A minibinder against a YjgF-like protein

The surface this binder covered was a stretch of helices and adjoining loops on a YjgF-like protein from leotiomyceta. It was largely polar, with glutamines and charged side chains surrounding a few hydrophobic ones.

The target had this sequence: MKKYHSTTSPFEQRIGYYRAVRHGQQIFVSGTTAVDPTSPPSAPKILFPGDARQQAQVALTECIKAVQALGGKGAESIVRVRMFVARNDICGDVGEGFRQVLGKQNGEEFGAAATMIVVHDGFIDRDMLVEIEVDAIV

The 90-residue binder started as: GKPLDFLIFNVKDKETGFTATIILKSFQNKKGKWVYRVNVFLVKGKESKKVYSKASKDDKEILAKFESLKKAAKKGSELIKKLAKKAGFN

Co-folded model of the target and the binder:
């Protein structure tokens, strides 16, 4: 039986999707951007415009929280990360945000499989620089 | 032990131009034991360096360290200057 996690994010309400879905030991987190969760669905606001590193931090943090909300171990449970980036010239900034949040820890077995792809034509809001989805296994 | 909440704090220091990012995370080591780590990154322009890292199996110790670093970074530039100098970051 599927279990669902919702937040106050305006796009969940506008589009009609869940932040994350769990089935058995697997947790799937929807594509997540640095949207301000307090902004209204009619006027969503993107945090840190122009700052892809901090947008990646926010998106990854929300993914981690969603994993925890469905009974995962947070960052430890994440096995797969997909990062969709608005432009080639900000891939380094997104990569640094990823490194800071989920990057390998020297001397420890910690990390996730990751994909980074630049998308043509960007996202549904021009201030969105990165969208991140994760899969977790508990 | 158990996982801790993921914590992150960013502050831009106007005097030095650095942004300090302070992160607390938890993960399991090779023996399955919970480890709690606080990292500090200094970022200026396109350059980023991890300038502090501390790990412990004591979650209260790492939470206290996270709060201490956050408080020091909010207070002024002295922590950031010290860490930048130690790391050789201009």
């Amino acid at each position: 039986m599927k279990k669902y996690h919702s937040t106050t994010s305006p796009f969940e309400q506008r589009i009609g999707y869940y932040r994350a879905v769990r089935h058995g030991q697997q947790i799937f987190v929807s594509g997540t951007t640095a949207v301000d969760p307090t902004s209204p669905p009619s006027a969503p606001k993107i945090l840190f415009p122009g700052d892809a590193r901090q947008q990646a931090q926010v998106a990854l943090t929300e993914c981690i929280k969603a994993v925890q909300a469905l009974g995962g171990k947070g960052a430890e449970s994440i096995v797969r990360v997909r990062m969709f980036v608005a432009r080639n010239d900000i891939c380094g900034d997104v990569g640094e945000g990823f490194r800071q949040v989920l990057g390998k820890q020297n001397g420890e077995e910690f990390g996730a499989a990751a994909t980074m792809i630049v998308v043509h034509d960007g996202f549904i809001d021009r201030d969105m620089l990165v969208e991140i989805e994760v899969d977790a296994i508990v | 032990g158990k996982p801790l909440d993921f914590l992150i704090f960013n502050v831009k220091d106007k005097e030095t131009g650095f942004t300090a990012t302070i992160i607390l995370k938890s993960f399991q080591n090779k023996k399955g034991k919970w480890v709690y780590r606080v990292n500090v990154f200094l970022v200026k322009g396109k350059e980023s360096k991890k300038v502090y890292s501390k790990a412990s199996k004591d979650d209260k110790e790492i939470l206290a360290k996270f709060e201490s670093l956050k408080k020091a970074a909010k207070k002024g530039s002295e922590l950031i200057k010290k860490l930048a100098k130690k790391a050789g970051f201009n």

Every structure and outcome here reflects a computational prediction of the interface, and none was measured in a laboratory.

At the outset, the binder laid a sheet across this surface, reaching from the target's Arg53 and Gln57, past its Glu96 and Gln100, to the loop carrying its Glu108 and Phe110. At each step, a script changed a few binder residues in the best design so far, the incumbent.

With asparagine 29 to glutamine and serine 48 to glutamate, the binder was predicted to hold the target far less firmly. Binder Ser48, on the fourth strand, had hydrogen bonded to target Glu96 and Gln100. A negative charge beside Glu96 may have been repelled, but the variant could not be placed reliably, and the starting design stayed.

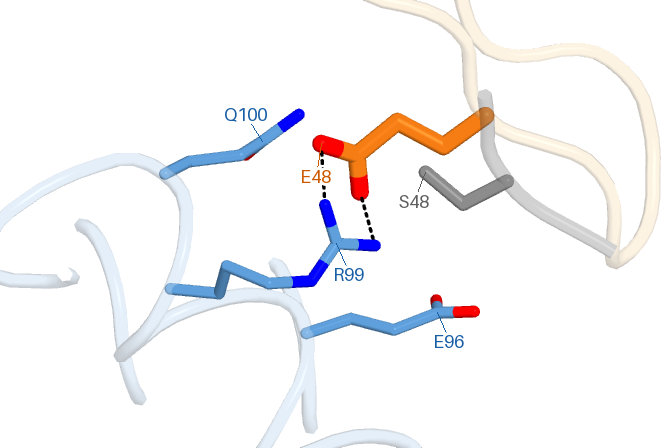
Serine 48 to glutamate is shown near target Glu96 and Gln100, with the old side chain gray, the new one orange and target residues blue. Only one of the repeated predictions is pictured each time, with dashes for its possible hydrogen bonds; a bond that most other predictions lack is treated as absent in the text.

Next came phenylalanine 6 to alanine, phenylalanine 27 to tyrosine and phenylalanine 66 to tyrosine. Put simply, they made the modeled binder stick more tightly, and it became the incumbent. In a binder loop, Ala6 gave up most of the ring's contact with target Thr61, Ile64 and Val101. On the second strand, Tyr27 still lay against target Glu108 and Phe110, though no longer Gln105, and binder Lys25 gained a salt bridge to Glu108. Binder Tyr66, in the helix, made no lasting contact. The new charge pair may have helped, but no single change could be credited.

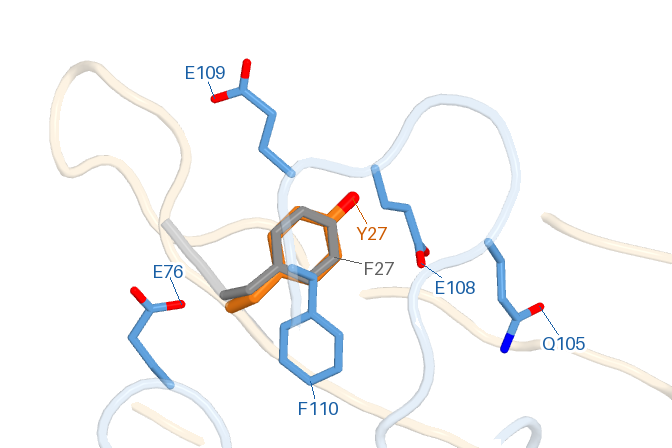
Phenylalanine 27 to tyrosine is shown near target Gln105, Glu108 and Phe110.

When threonine 21 to serine, tyrosine 27 to phenylalanine and valine 43 to alanine were modeled, the complex was greatly destabilized. Binder Ser21 added a hydrogen bond to target Gln57, and the ring at 27 stayed packed. However, Ala43, on the binder's third strand, scarcely reached target Arg53, where valine had rested. That loss, or the missing hydroxyl at 27, may have outweighed the gains.

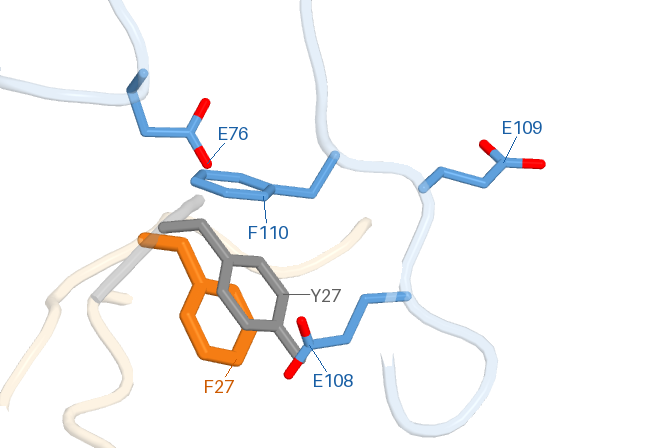
Tyrosine 27 to phenylalanine is shown near target Glu76, Glu108 and Phe110.

The variant with leucine 4 to glutamine, lysine 30 to tyrosine and serine 48 to threonine was predicted to be a far worse binder than the incumbent. Neither new loop residue kept steady contact, whereas binder Lys30 had lain against the oppositely charged target Glu109. Binder Thr48 still touched target Glu96 but lost serine's hydrogen bond to it.

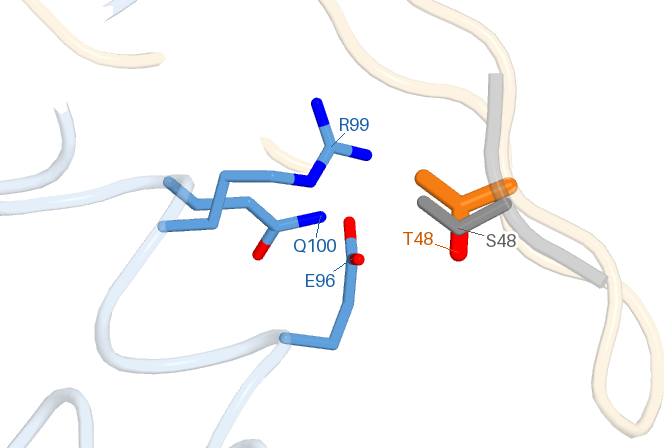
Serine 48 to threonine is shown near target Glu96, Arg99 and Gln100.

With isoleucine 8 to leucine and serine 48 to threonine, the modeled binder held the target far less firmly. Leu8, on its first strand, reached target Val58 as well as Gln57, but binder Lys25 and Arg37 lost their salt bridges to target Glu108. Threonine again failed to hydrogen bond to target Glu96, suggesting that its extra methyl group turned the hydroxyl away.

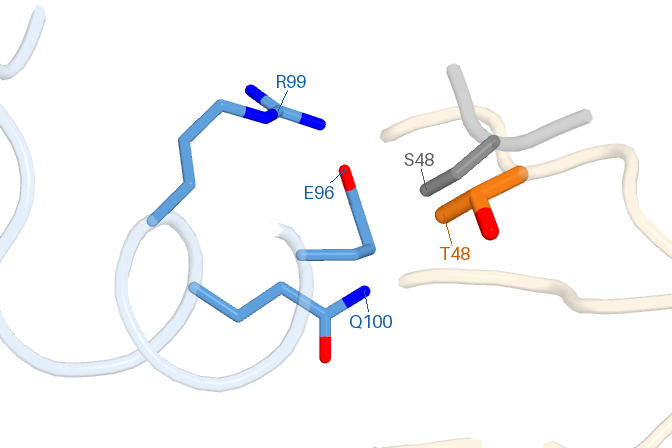
Serine 48 to threonine appears beside target Glu96 and Gln100.

Asparagine 10 to glutamine and tyrosine 27 to phenylalanine made the binder stick far less tightly in the prediction. Binder Asn10, on the first strand, had hydrogen bonded to target Gln54 and Gln57. A longer amide might overshoot those partners, but no dependable arrangement emerged to separate that idea from the loss of the tyrosine hydroxyl.

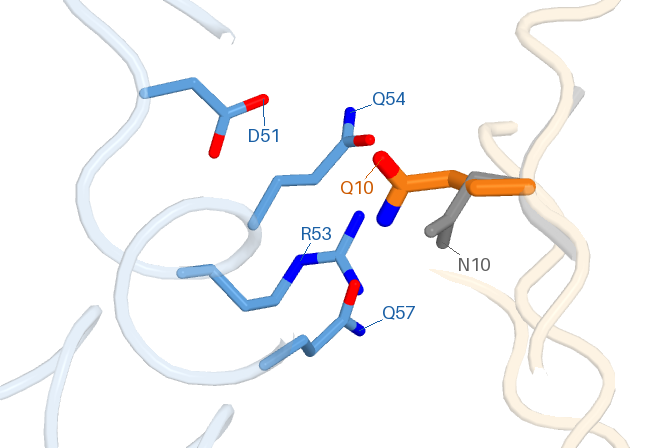
Asparagine 10 to glutamine, laid onto the earlier design's pose, is shown near target Gln54 and Gln57.

When isoleucine 8 to leucine, threonine 21 to serine and glutamine 28 to glutamate were modeled, the complex was essentially unaffected, and the incumbent stayed. Binder Leu8 reached target Val58, and Ser21 bonded to target Gln57. On the second strand, Glu28 turned a hydrogen bond with target Lys73 into a salt bridge, but also brought its negative charge close to target Glu76. Gains and costs may have canceled.

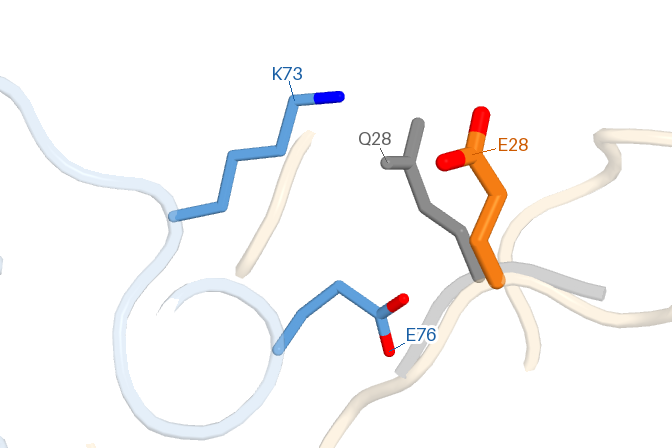
Glutamine 28 to glutamate is shown near target Lys73 and Glu76.

The variant with aspartate 5 to alanine and lysine 50 to arginine was computed to be a far worse binder than the incumbent. Asp5, in a binder loop, had only grazed target Gln68, while Lys50, on the fourth strand, had hydrogen bonded to target Gln105. The variant's position was uncertain, so the contacts did not explain the drop.

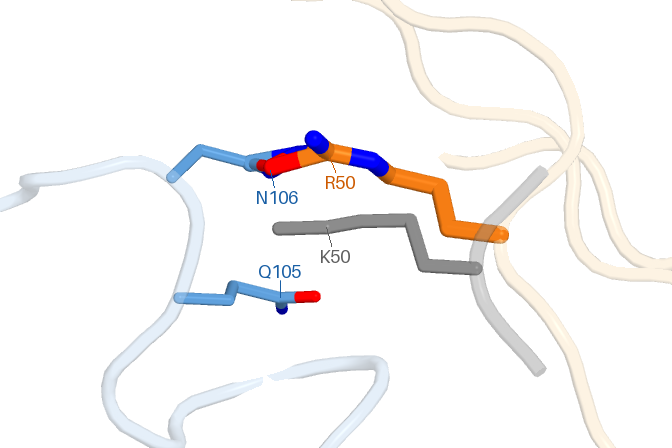
Lysine 50 to arginine is shown near target Gln105 and Asn106.

With just isoleucine 8 to leucine and threonine 21 to serine, the binder was predicted to hold the target more firmly, and both changes were carried forward. Leucine, which branches farther from the backbone, lay across target Gln57 and Val58. Serine, on the second strand, kept threonine's hydrogen bond to target Arg53 and added one to Gln57. This design differed from the seventh step's only in keeping binder Gln28, so glutamate there had erased the benefit, plausibly through repulsion from target Glu76.

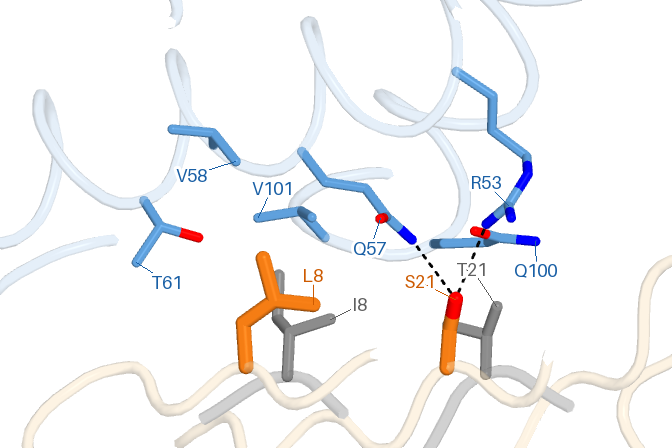
Isoleucine 8 to leucine and threonine 21 to serine are shown near target Arg53, Gln57 and Val58.

The following step combined leucine 4 to arginine, leucine 8 to phenylalanine and phenylalanine 41 to serine. Put simply, the modeled binder stuck far less tightly. Its Arg4 kept a backbone hydrogen bond to target Gln68, and its Phe8 extended to target Thr61. On the third strand, though, Ser41 hardly met target Gln100, which the ring had covered. Losing that broad contact may have cost more than new hydrogen bonds elsewhere returned.

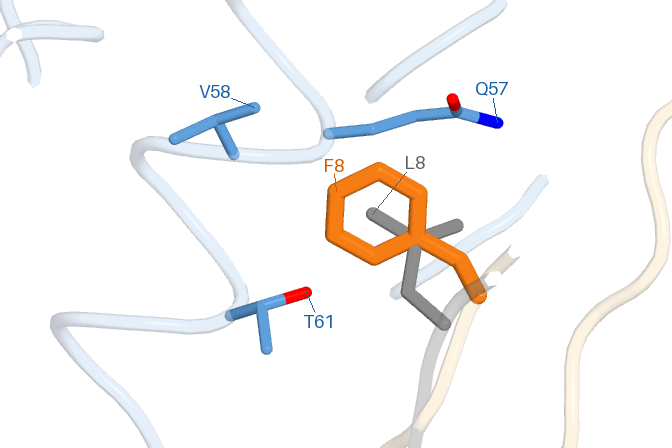
Leucine 8 to phenylalanine is shown near target Gln57, Val58 and Thr61.

When phenylalanine 41 to leucine and serine 48 to valine were modeled, the complex was greatly destabilized, with no convincing placement of the binder. Valine had no hydroxyl for serine's bonds to target Glu96 and Gln100, and leucine offered Gln100 no flat ring. Either loss could have mattered.

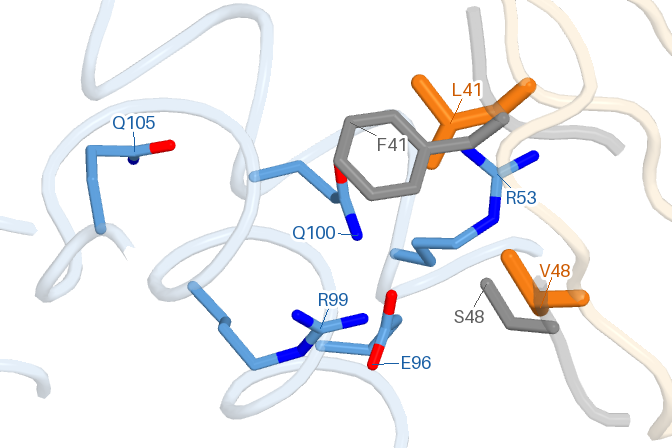
Serine 48 to valine and phenylalanine 41 to leucine are shown near target Glu96, Arg99 and Gln100.

The variant with leucine 8 to proline, isoleucine 23 to valine and tyrosine 27 to phenylalanine was predicted to be about as good a binder as the incumbent, which stayed. Binder Pro8 lost target Val58, and Val23, on the second strand, lost target Val101, while Phe27 packed as tyrosine had. Proline usually disturbs strands, but new contacts, including a hydrogen bond from binder Asn10 to target Arg53, may have compensated.

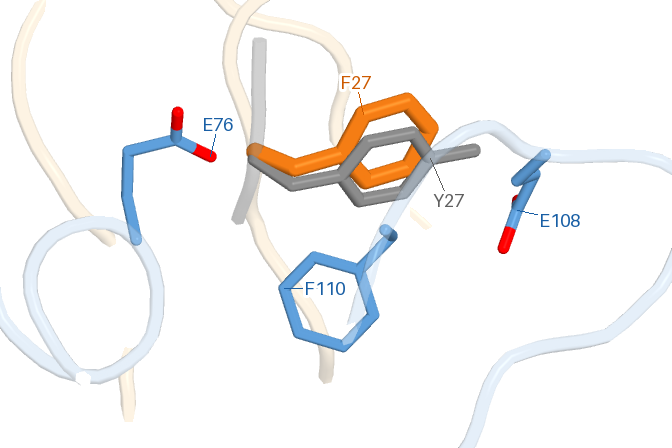
Tyrosine 27 to phenylalanine appears beside target Glu108 and Phe110.

With proline 3 to glycine, serine 21 to glutamine and lysine 50 to alanine, the binder was expected to hold the target far less firmly. The changes removed a rigid loop residue from beside target Lys73, lengthened the side chain facing target Arg53 and Gln57, and deleted the amine bonded to target Gln105. Without a trustworthy structure, the cause remained open.

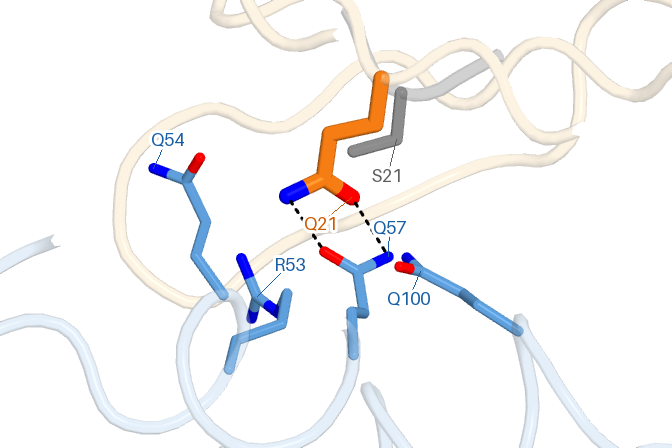
Serine 21 to glutamine is shown near target Arg53 and Gln57.

Leucine 8 to phenylalanine, tyrosine 27 to histidine and valine 43 to threonine made the modeled binder stick far less tightly. Its Phe8 again reached target Thr61, and its Thr43 still rested on target Arg53, but its smaller His27 kept target Phe110 while losing Glu108. Reduced coverage of that loop was one possible cause, alongside extra bulk at 8 and polarity at 43.

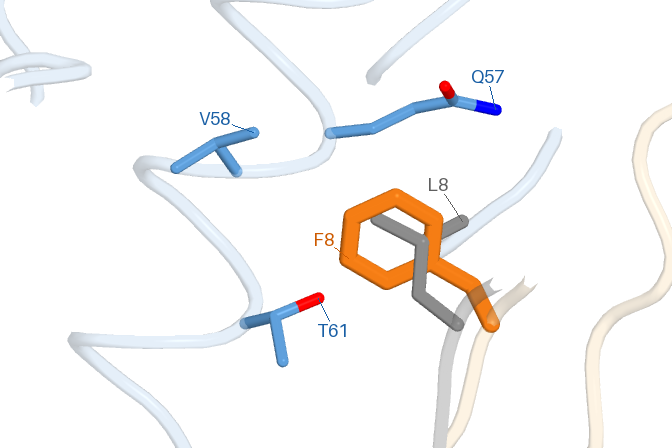
Leucine 8 to phenylalanine appears beside target Gln57, Val58 and Thr61.

When leucine 4 to alanine, aspartate 5 to asparagine and tyrosine 27 to leucine were modeled, the complex was greatly destabilized. Binder Asn5 took over the backbone hydrogen bond to target Gln68 from position 4, and Leu27 kept tyrosine's partners. The cost may have been indirect, since binder Pro3 left target Lys73 and binder Lys25 lost its salt bridge to target Glu108.

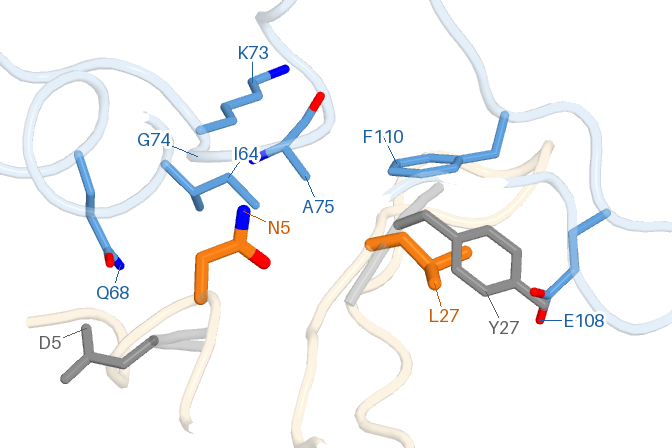
Aspartate 5 to asparagine and tyrosine 27 to leucine are shown near target Gln68, Glu108 and Phe110.

The variant with leucine 4 to valine, leucine 8 to phenylalanine and lysine 30 to isoleucine was predicted to be a far worse binder than the incumbent. Binder Val4 kept the backbone bond to target Gln68 and Phe8 added target Thr61, but Ile30 only brushed target Glu109. A short, uncharged side chain probably suited that acidic neighbor less than lysine had, although this change was not isolated.

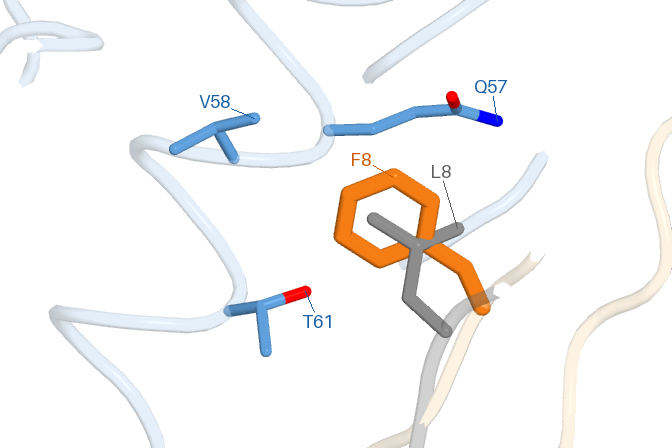
Leucine 8 to phenylalanine is drawn with target Gln57, Val58 and Thr61.

The best design overall came from the ninth step and was predicted to bind far better than the start. It carried phenylalanine 6 to alanine, isoleucine 8 to leucine, threonine 21 to serine, phenylalanine 27 to tyrosine and phenylalanine 66 to tyrosine.

Its sequence was: GKPLDALLFNVKDKETGFTASIILKSYQNKKGKWVYRVNVFLVKGKESKKVYSKASKDDKEILAKYESLKKAAKKGSELIKKLAKKAGFN

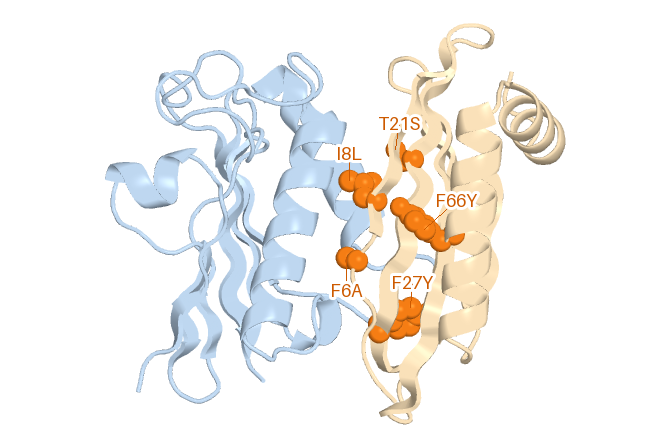
The whole final complex is shown with the target pale blue, the binder pale orange and side chains that differ from the start as orange spheres.

Against the target's helices, the predictions favored short polar side chains on the binder: Asn10 for target Gln54 and Gln57, Ser21 for target Arg53 and Gln57, and Ser48 for target Glu96 and Gln100. Around these they favored hydrophobic packing, with binder Leu8 on target Gln57 and Val58, binder Ile23 and Phe41 on target Gln100, and binder Val43 on target Arg53.

At the target's acidic loop, they favored tyrosine, or perhaps phenylalanine, at binder position 27, against target Glu108 and Phe110. Positive charges completed that patch, with binder Lys25 and Arg37 pairing with target Glu108 and binder Lys30 beside target Glu109.

The predictions argued most directly against glutamate at binder position 28, near target Glu76. Every variant that replaced binder Lys30, Phe41, Val43, Ser48 or Lys50, or put phenylalanine at 8, also fared far worse. Those changes always came with others, so the case for avoiding each one was suggestive rather than settled.